Substitutions in an antibody against a bacteriocin-type protein

The starting design is an antibody Fv with no well-defined position on its target, a bacteriocin-type signal sequence-containing protein from Micromonosporaceae. Every structure and binding verdict here comes from computation, not experiment.

Target sequence: MTKMMTRVGDAVLAKVLGREEAGACVPENGQACGCVASNGYCSGGYYFRYYRQGYYNCYGSCVTSTSRSICYTKKVGVC

Starting design: VH: QVQLLQSGAELVRPGSSVKISCKASGYTFTGYDMHWVKQRPGQGLEWIGQIDPGDGETHYNGNFRDKATLTADKSSSTAYMHLSSLTSEDSAVYFCARETGQEQALDYWGQGTLVTVSA VL: DIQMTQSPASLSVSVGETVTITCRASENIQKYLIWYQQKQGKSPQLLVYAASNLADGVPSRFSGSGSGTQYSLKINSLQSEDFGSYYCQHNFGYPATFGAGTKLEIK

This is the structural model for those sequences.
């Protein structure tokens, strides 16, 4: 039933107002998702970014934290 | 189970624009990046760019930065690519493809959208 | 940009032969190397990820190897369904470039 939060305007209103049923999250909450950009480091003049294991939050966004395991590192820029 | 369904073929004039859609099903759309790939007739694969549909972050191949614009609509689980200022060099099949979470490979591909630019 | 040099551009071989396709990156890509198969008129399909891991459903006659800048795809005992085009790709940095491809044709 949490899928109805993504239909019409219900998901938008729920996010804007911060209103959901107590204990009601999207069904994906806590499920693994892809790897998400996290902190990084400079080496040799290039910026390398850690991508860490993501998990869906209560709103269905794939999120991570700096304490999560690293999936991979990607060369993403210069320092 | 995972499926990427692209919009139909386009026949368009030089100087116009086109918007190709890629509808995702069988997985949670916001959890995985979507890539776009160009293939001209009889030619190889060319990476256009990618989008994180969760926050809209994009990365482009420099050759396409002024050509392609990637967007995503979370509510319809659909990724879009807008191609502008079309020339005959833009005549190609365009694919969307989903990136895996762990290994950065493109594990599921759309069926492709043929764009033909003709005077 | 990281360039991917794939060779050979084409091969004409018989069923039962063993082929090797190579891919060289212009810099160390840390095994973030992917192989795809594309049959005529179809979308590409994932064969190998992380240089050496077979995707689900890929026959064991396929194998990937390599590290650093040098990578290979090997097809042992070629079957009639293996003819088509093969592409390498890196996904270590932006842009995530492809090799130019190898067309594998029946002799």
């Amino acid at each position: 039933m949490t899928k109805m939060m993504t239909r019409v305007g219900d998901a938008v209103l729920a996010k804007v107002l911060g209103r959901e049923e107590a204990g009601a999250c999207v069904p994906e909450n806590g499920q693994a998702c892809g790897c998400v950009a996290s902190n990084g480091y400079c080496s040799g003049g290039y910026y390398f970014r850690y991508y860490r294991q993501g998990y869906y939050n209560c709103y269905g966004s794939c999120v991570t934290s700096t304490s999560r395991s690293i999936c991979y590192t990607k060369k993403v820029g210069v320092c | 189970q995972v499926q990427l369904l692209q919009s139909g073929a386009e026949l368009v004039r030089p100087g116009s624009s086109v918007k190709i859609s890629c509808k995702a099903s069988g997985y949670t759309f916001t959890g995985y990046d979507m890539h776009w790939v160009k293939q001209r007739p009889g030619q190889g694969l060319e990476w256009i760019g990618q989008i994180d549909p969760g926050d809209g972050e994009t990365h482009y191949n420099g050759n396409f930065r002024d050509k392609a614009t990637l967007t995503a609509d979370k509510s319809s689980s659909t990724a879009y690519m807008h191609l502008s200022s079309l020339t005959s060099e833009d005549s190609a099949v365009y694919f969307c493809a989903r990136e895996t979470g762990q290994e950065q490979a493109l594990d599921y591909w759309g069926q492709g959208t043929l764009v033909t630019v003709s005077a | 940009d990281i360039q991917m040099t794939q060779s050979p551009a084409s091969l004409s071989v018989s069923v039962g032969e063993t082929v090797t396709i190579t891919c060289r990156a212009s810099e160390n890509i840390q095994k973030y190397l992917i192989w795809y198969q594309q049959k005529q008129g179809k979308s590409p399909q994932l064969l190998v990820y992380a240089a050496s891991n077979l995707a689900d459903g890929v026959p064991s006659r396929f194998s990937g190897s390599g590290s650093g800048t040098q990578y290979s795809l090997k097809i042992n005992s070629l079957q009639s369904e293996d003819f088509g085009s093969y592409y390498c790709q890196h996904n270590f940095g932006y842009p995530a470039t492809f090799g130019a491809g190898t067309k594998l044709e029946i002799k």

HC and LC mark the antibody's heavy and light chains, each numbered sequentially, and residues without either prefix belong to the target. Each step modifies the incumbent, the best design up to that point, and is compared with it.

1. Consider LC E27D and LC Y32W in CDR-L1, with LC G93Y and LC Y94Q in CDR-L3, where no contacts can yet be assigned. Do they raise, lower, or preserve predicted binding? They lower it. The shorter acid and rearranged aromatic rings still give no reliable placement, so the start remains the incumbent.

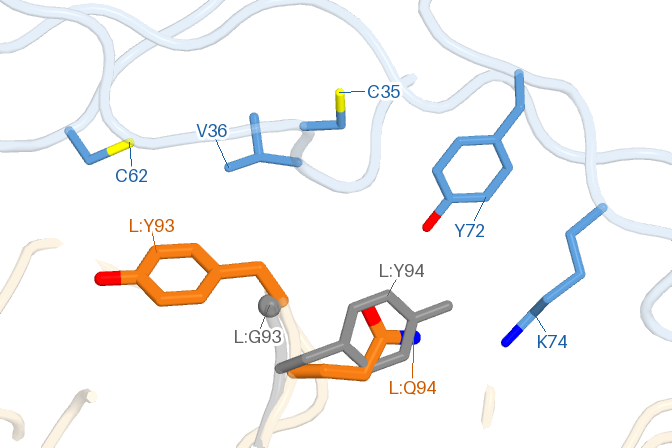
LC Y94Q and LC G93Y near target C35, V36, C62, Y72 and K74, with old side chains in gray overlaid on the new pose, new ones in orange and target residues in blue. These views use one predicted model apiece and draw its polar contacts as dashes; the text follows the consensus of the predictions, so the two can differ.

2. Could you check whether LC Y94V alone, replacing a tyrosine with no known partner, gives the target a stronger predicted binder? No, a weaker one. Valine gives up the ring and hydroxyl, but without a settled pose we cannot say why that matters.

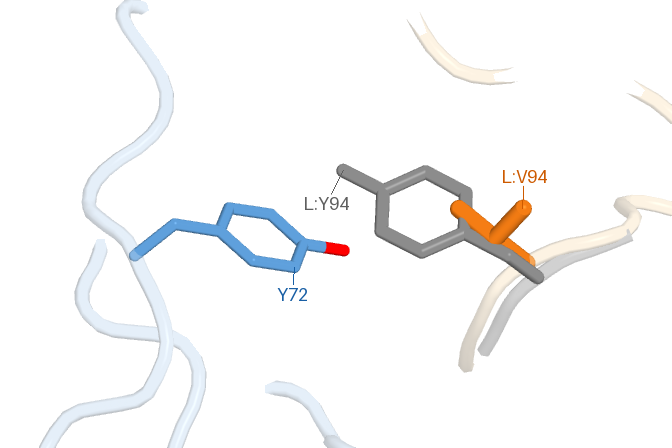
LC Y94V near target Y72, with the old binder overlaid on the new pose.

3. Compared with the incumbent, does HC T30A, at a CDR-H1 position with no assigned contact, improve modelled binding? No, it declines. Alanine cannot make threonine's side-chain hydrogen bonds, though the uncertain placement shows no particular bond being lost.

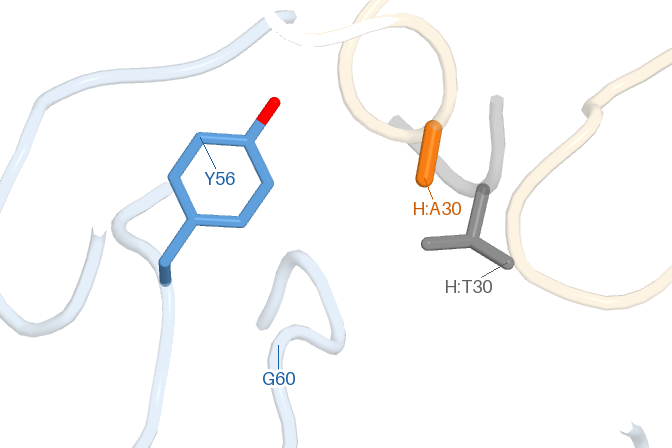
HC T30A beside target Y56 and G60.

4. Take HC Q50E in CDR-H2 together with LC Y32A, LC N91Y and LC G93D, all at positions of unknown contact. Is predicted binding raised, lowered, or preserved? It is lowered. Adding two acids and moving a tyrosine from CDR-L1 to CDR-L3 leaves the docking unresolved.

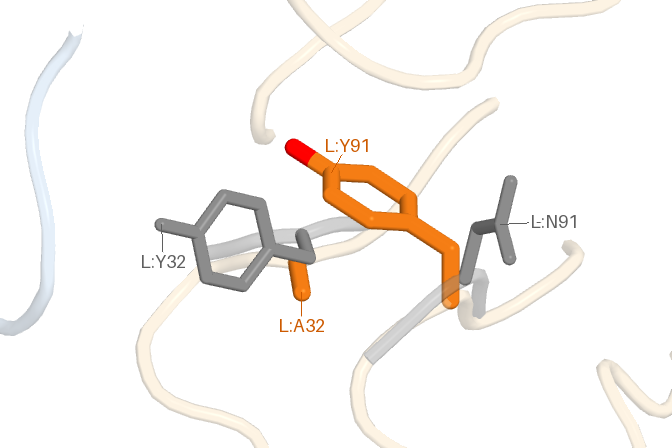
LC Y32A and LC N91Y, with the old binder overlaid on the new pose and no target residue close enough to draw.

5. Would LC Y32L with LC N91G, neither replacing an established contact, make a stronger partner in the model? No, a weaker one. Both remove polar groups and bulk, and no dependable pose emerges to explain the loss.

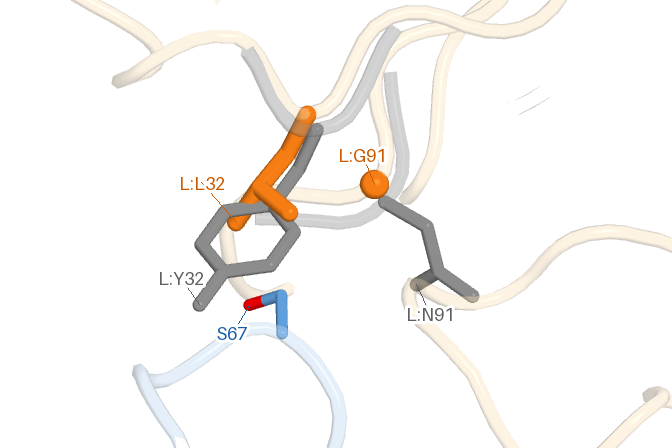
LC Y32L and LC N91G near target S67, with the old binder overlaid on the new pose.

6. Can you tell whether HC Q102W, replacing a CDR-H3 glutamine with no defined partner, improves predicted binding? No, binding declines. Tryptophan offers a broad surface for packing, but here it fails to settle the antibody on a site.

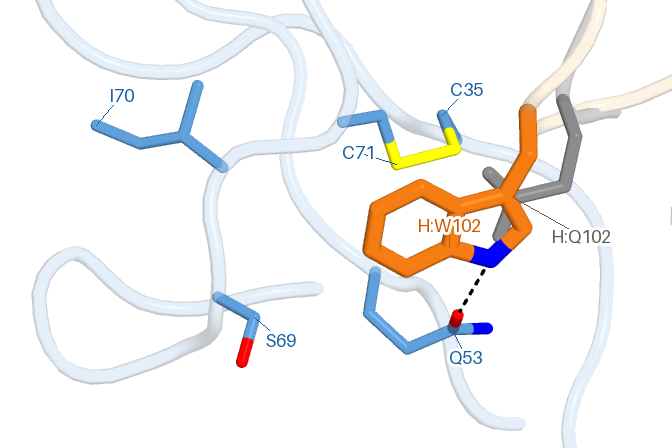
HC Q102W among target C35, Q53, S69, I70 and C71.

7. Consider HC Y32F, HC E99Y, LC Y32F and LC G93D, again with no trustworthy contacts beforehand. Which way does predicted binding move? Down. Two tyrosines lose their hydroxyls and an acid moves from CDR-H3 to CDR-L3, but the placement stays too uncertain to blame any one change.

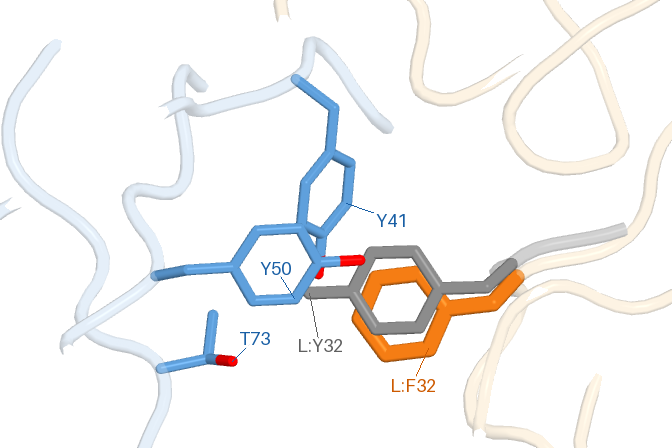
LC Y32F near target Y41, Y50 and T73, with the old binder overlaid on the new pose.

8. Do HC T28A, HC Q102A, LC N91Q and LC F92W, at four positions with no assigned partners, give a stronger predicted binder? Yes, a stronger one, and all four are carried forward. A defined pose appears. LC W92 packs against target F48, T73, K74 and K75 and forms a backbone-to-backbone hydrogen bond with K75. LC Q91 hydrogen-bonds to target K74 through both side chain and backbone. HC A102 rests against target C71, while HC A28 touches target Y56 and bonds to it through its backbone. The larger ring and longer amide plausibly help CDR-L3 grip this strand, and a small residue may fit better beside the cysteine, but the four share the credit.

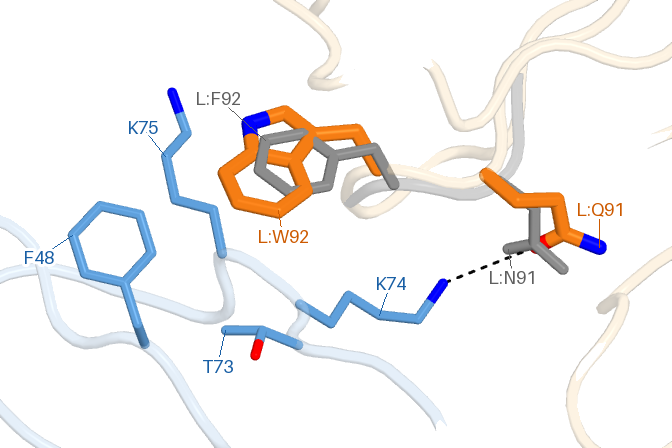
LC F92W and LC N91Q against target F48, T73, K74 and K75.

9. HC Y32 now lies against target C33 and G34, and LC W92 covers target F48 and T73 through K75. Does pairing HC Y32F with LC W92F improve on the incumbent's modelled binding? No, it declines, and the pose becomes uncertain again. Phenylalanine may cover too little of the tryptophan's patch, although the missing HC hydroxyl could also contribute.

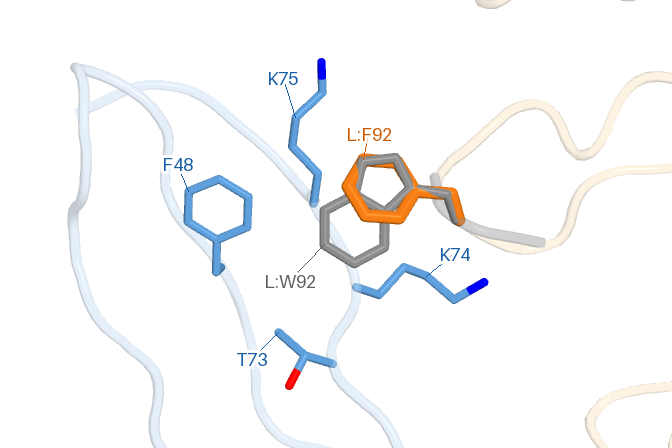
LC W92F overlaid on the incumbent's pose, beside target F48, T73, K74 and K75.

10. Consider HC T100S, at a CDR-H3 position that makes no steady contact. Does it raise, lower, or preserve predicted binding? It raises it greatly, and the serine is kept. HC S100 has no steady contact either, and HC Q104 even loses a hydrogen bond to target K74, so the contacts do not explain the gain. Removing threonine's branching methyl may let the loop adopt a more suitable shape.

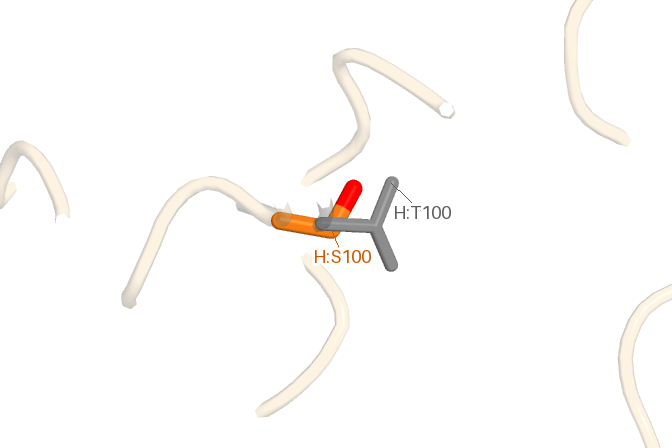
HC T100S, with no target residue close enough to draw.

11. HC Y32 packs against target C33 and G34, LC E27 forms a salt bridge with target K75, LC W92 covers target F48 and T73 through K75, and LC Y94 leans on target K74 and V76. Would HC Y32H, LC E27R, LC W92F and LC Y94L make a stronger predicted partner? No, a far weaker one, without a reliable pose. Arginine would put a positive charge beside a lysine, and three aromatic side chains shrink or disappear. Any of these could be responsible.

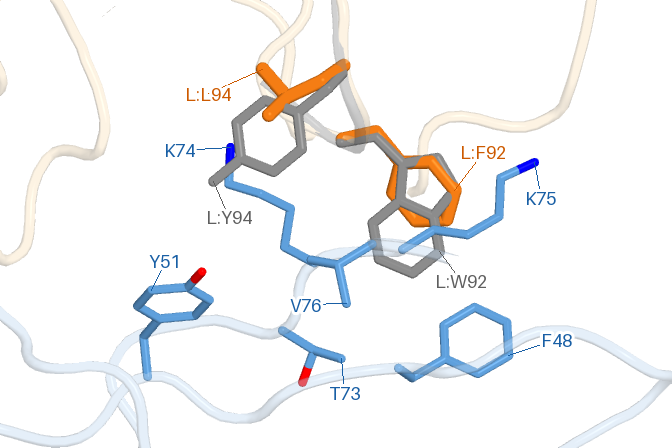
LC W92F and LC Y94L overlaid on the incumbent's pose, near target F48, Y51 and T73 through V76.

12. LC Y32 packs against target Y72 and hydrogen-bonds to the backbone of target T73, while LC G93 only grazes target K74 and K75. Does LC Y32R with LC G93P improve computed binding? No, it declines sharply. The antibody docks differently, with LC R32 just brushing target N39 and LC P93 making no lasting contact. Losing tyrosine's ring and hydroxyl probably loosens the hold on the strand, and rigid proline may distort CDR-L3.

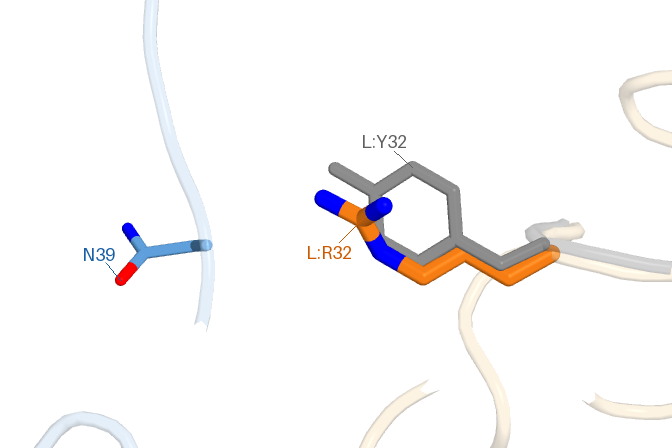
LC Y32R near target N39, with the old binder overlaid on the new pose.

13. Take HC D55N, at a CDR-H2 position with no steady contact, and LC W92S, at the tryptophan spanning target F48 and T73 through K75. Is predicted binding raised, lowered, or preserved? It is lowered greatly, and no clear pose survives. Serine could still make the backbone bond but cannot replace the ring's packing, making it the likelier cause.

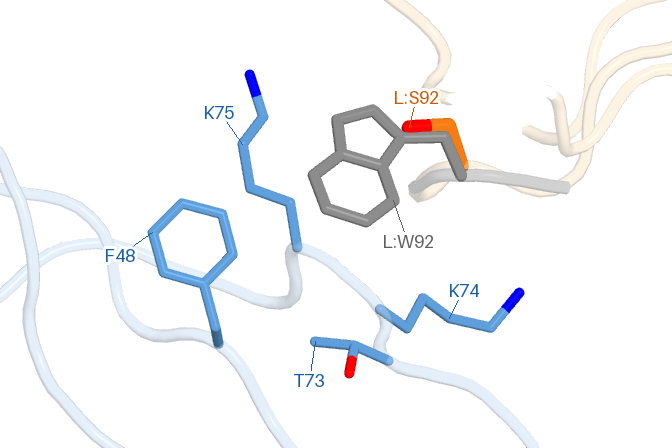
LC W92S overlaid on the incumbent's pose, beside target F48, T73, K74 and K75.

14. HC A28 touches target Y56 and bonds to it through its backbone, while HC D55 has no steady partner. Could you check whether HC A28T with HC D55N makes a stronger predicted binder? Yes, a stronger one, and both are kept. The restored threonine retains the Y56 contacts and adds packing and a hydrogen bond to target E28, a loop residue whose carboxylate suits a hydroxyl donor. HC N55 still has no steady contact, so threonine is the more visible explanation, though neither is tested alone. The result also suggests that the serine did the damage in step 13, and that alanine at HC 28 was not the useful part of step 8.

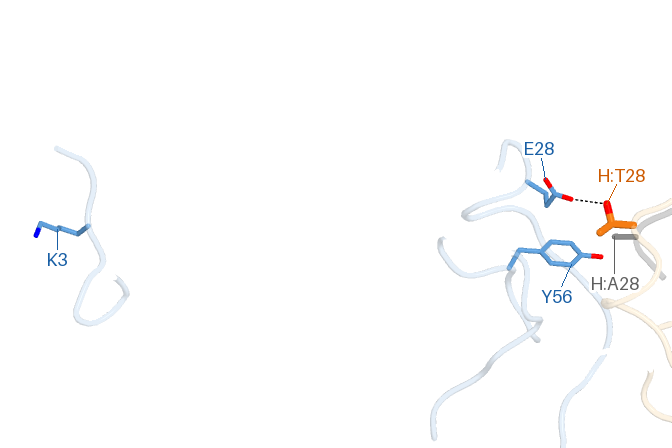
HC A28T near target K3, E28 and Y56.

15. HC T28 engages target E28 and Y56, and the backbone of HC G31 bonds to target G34 and Y56. HC Q104 rests on target Y72, and LC G93 skims target K74 and K75. Do HC T28L, HC G31L, HC Q104T and LC G93N improve modelled binding? No, it falls steeply, and the placement becomes unreliable. Leucine cannot keep threonine's bond to the glutamate, and both glycine positions gain side chains that may not fit. The effects cannot be separated.

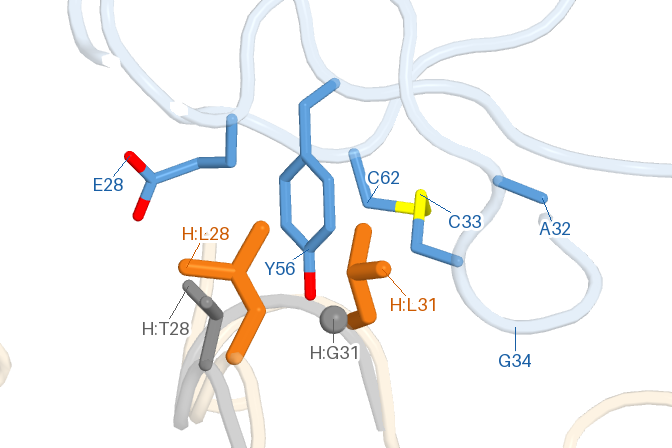
HC G31L and HC T28L overlaid on the incumbent's pose, near target E28, A32, C33, G34, Y56 and C62.

16. HC T30 hydrogen-bonds to the backbone of target G60, and HC Y32 lies on target C33 and G34. LC G93 grazes target K74 and K75, while LC Y94 bonds to target Y51 and packs against K74 and V76. What do HC T30I, HC Y32I, LC G93F and LC Y94A do to predicted binding? They lower it greatly, leaving no dependable pose. These nonpolar replacements remove hydroxyls and reshape two parts of the interface at once, which probably costs both hydrogen bonds and fit.

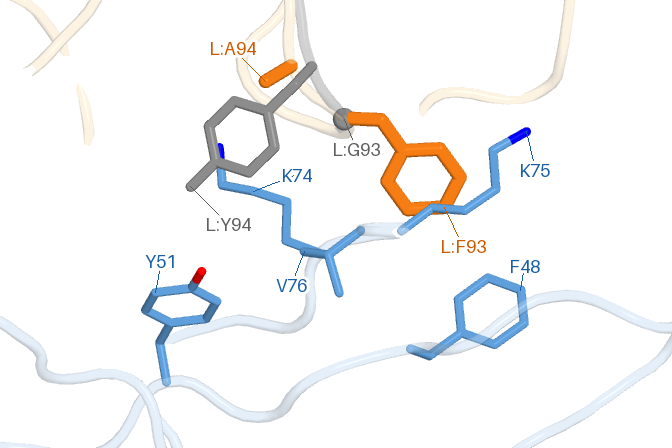
LC Y94A and LC G93F overlaid on the incumbent's pose, near target F48, Y51, K74, K75 and V76.

17. HC G31 bonds through its backbone to target Y56 and to the backbone of target G34. Would HC G31S alone give a stronger predicted partner? No, a far weaker one, with no settled pose. Since even serine is costly, this position probably needs glycine's lack of bulk, or its backbone freedom, to approach the strand so closely. That would also fit the leucine in step 15.

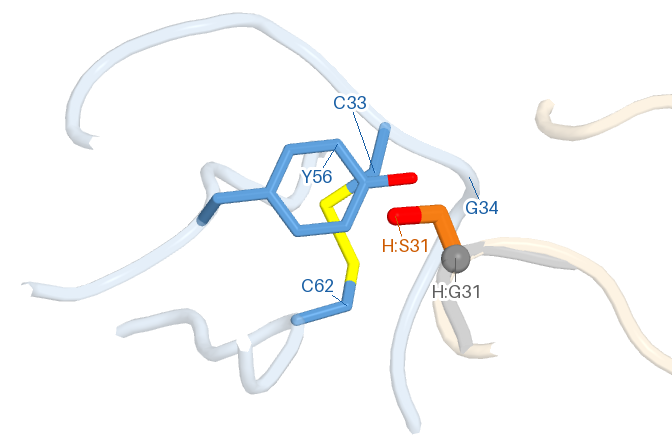
HC G31S overlaid on the incumbent's pose, beside target C33, G34, Y56 and C62.

18. LC Y94 hydrogen-bonds to target Y51 and packs against target K74 and V76. Does LC Y94V improve computed binding over this incumbent? No, it declines, as in step 2. Valine still touches V76 and gains a backbone-to-backbone bond with target K75, but loses the Y51 bond and K74 packing. Elsewhere, HC Q50 bonds to target K74, HC E57 forms a salt bridge with target R49, and HC H59 meets V76. Meanwhile LC Q91 loses its backbone bond to K74, and LC W92 stops packing against both lysines. Tyrosine seems to support its CDR-L3 neighbours in a way these new contacts cannot offset.

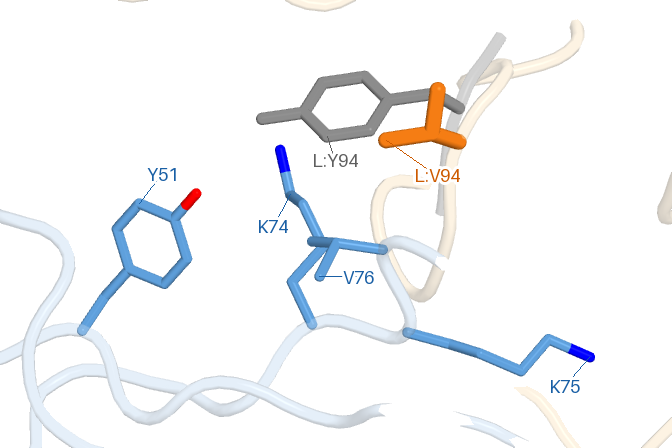
LC Y94V near target Y51, K74, K75 and V76.

The best design overall comes from step 14 and carries HC D55N, HC T100S, HC Q102A, LC N91Q and LC F92W relative to the start. Its predicted binding is far better than the start's, though its modelled interface is only moderately certain.

Final design: VH: QVQLLQSGAELVRPGSSVKISCKASGYTFTGYDMHWVKQRPGQGLEWIGQIDPGNGETHYNGNFRDKATLTADKSSSTAYMHLSSLTSEDSAVYFCARESGAEQALDYWGQGTLVTVSA VL: DIQMTQSPASLSVSVGETVTITCRASENIQKYLIWYQQKQGKSPQLLVYAASNLADGVPSRFSGSGSGTQYSLKINSLQSEDFGSYYCQHQWGYPATFGAGTKLEIK

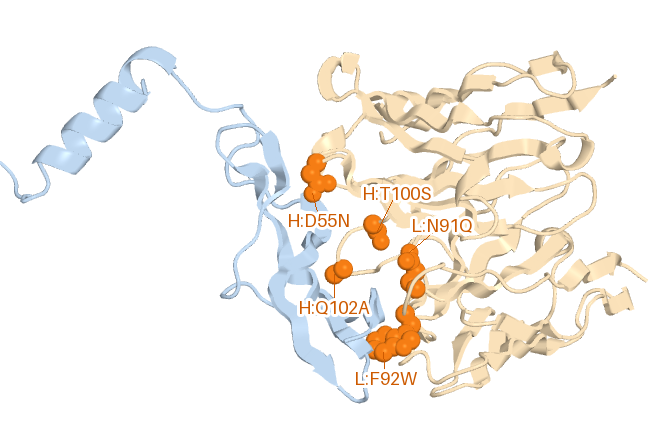
The final complex, with the target in pale blue, the binder in pale orange and side chains that differ from the start as orange spheres.

The predictions favor a binder that holds two mostly strand-built patches of this target. Along target C71 to V76, with F48 and Y51 nearby, they favor broad aromatic side chains: tryptophan at LC 92 and tyrosines at LC 32 and LC 94, whose hydroxyls also form hydrogen bonds. The lysines are met by an amide at LC 91 for K74 and an acid at LC 27 for K75. CDR-H3 adds a small alanine at HC 102 against C71, with HC E99 bonding to Y72 and HC Q104 packing against it. Serine is preferred to threonine at HC 100, despite making no steady contact.

At the other patch, the predictions favor a close approach by CDR-H1: threonines at HC 28 and HC 30 bonding to target E28 and G60, glycine at HC 31 beside target G34 and Y56, and tyrosine at HC 32 over target C33 and G34. The clearest things to avoid are a side chain at HC 31 and a small replacement for LC Y94. Shrinking LC W92, stripping the other hydroxyls and putting positive charge near the target's lysines also look unfavorable, although that evidence comes mostly from combined substitutions.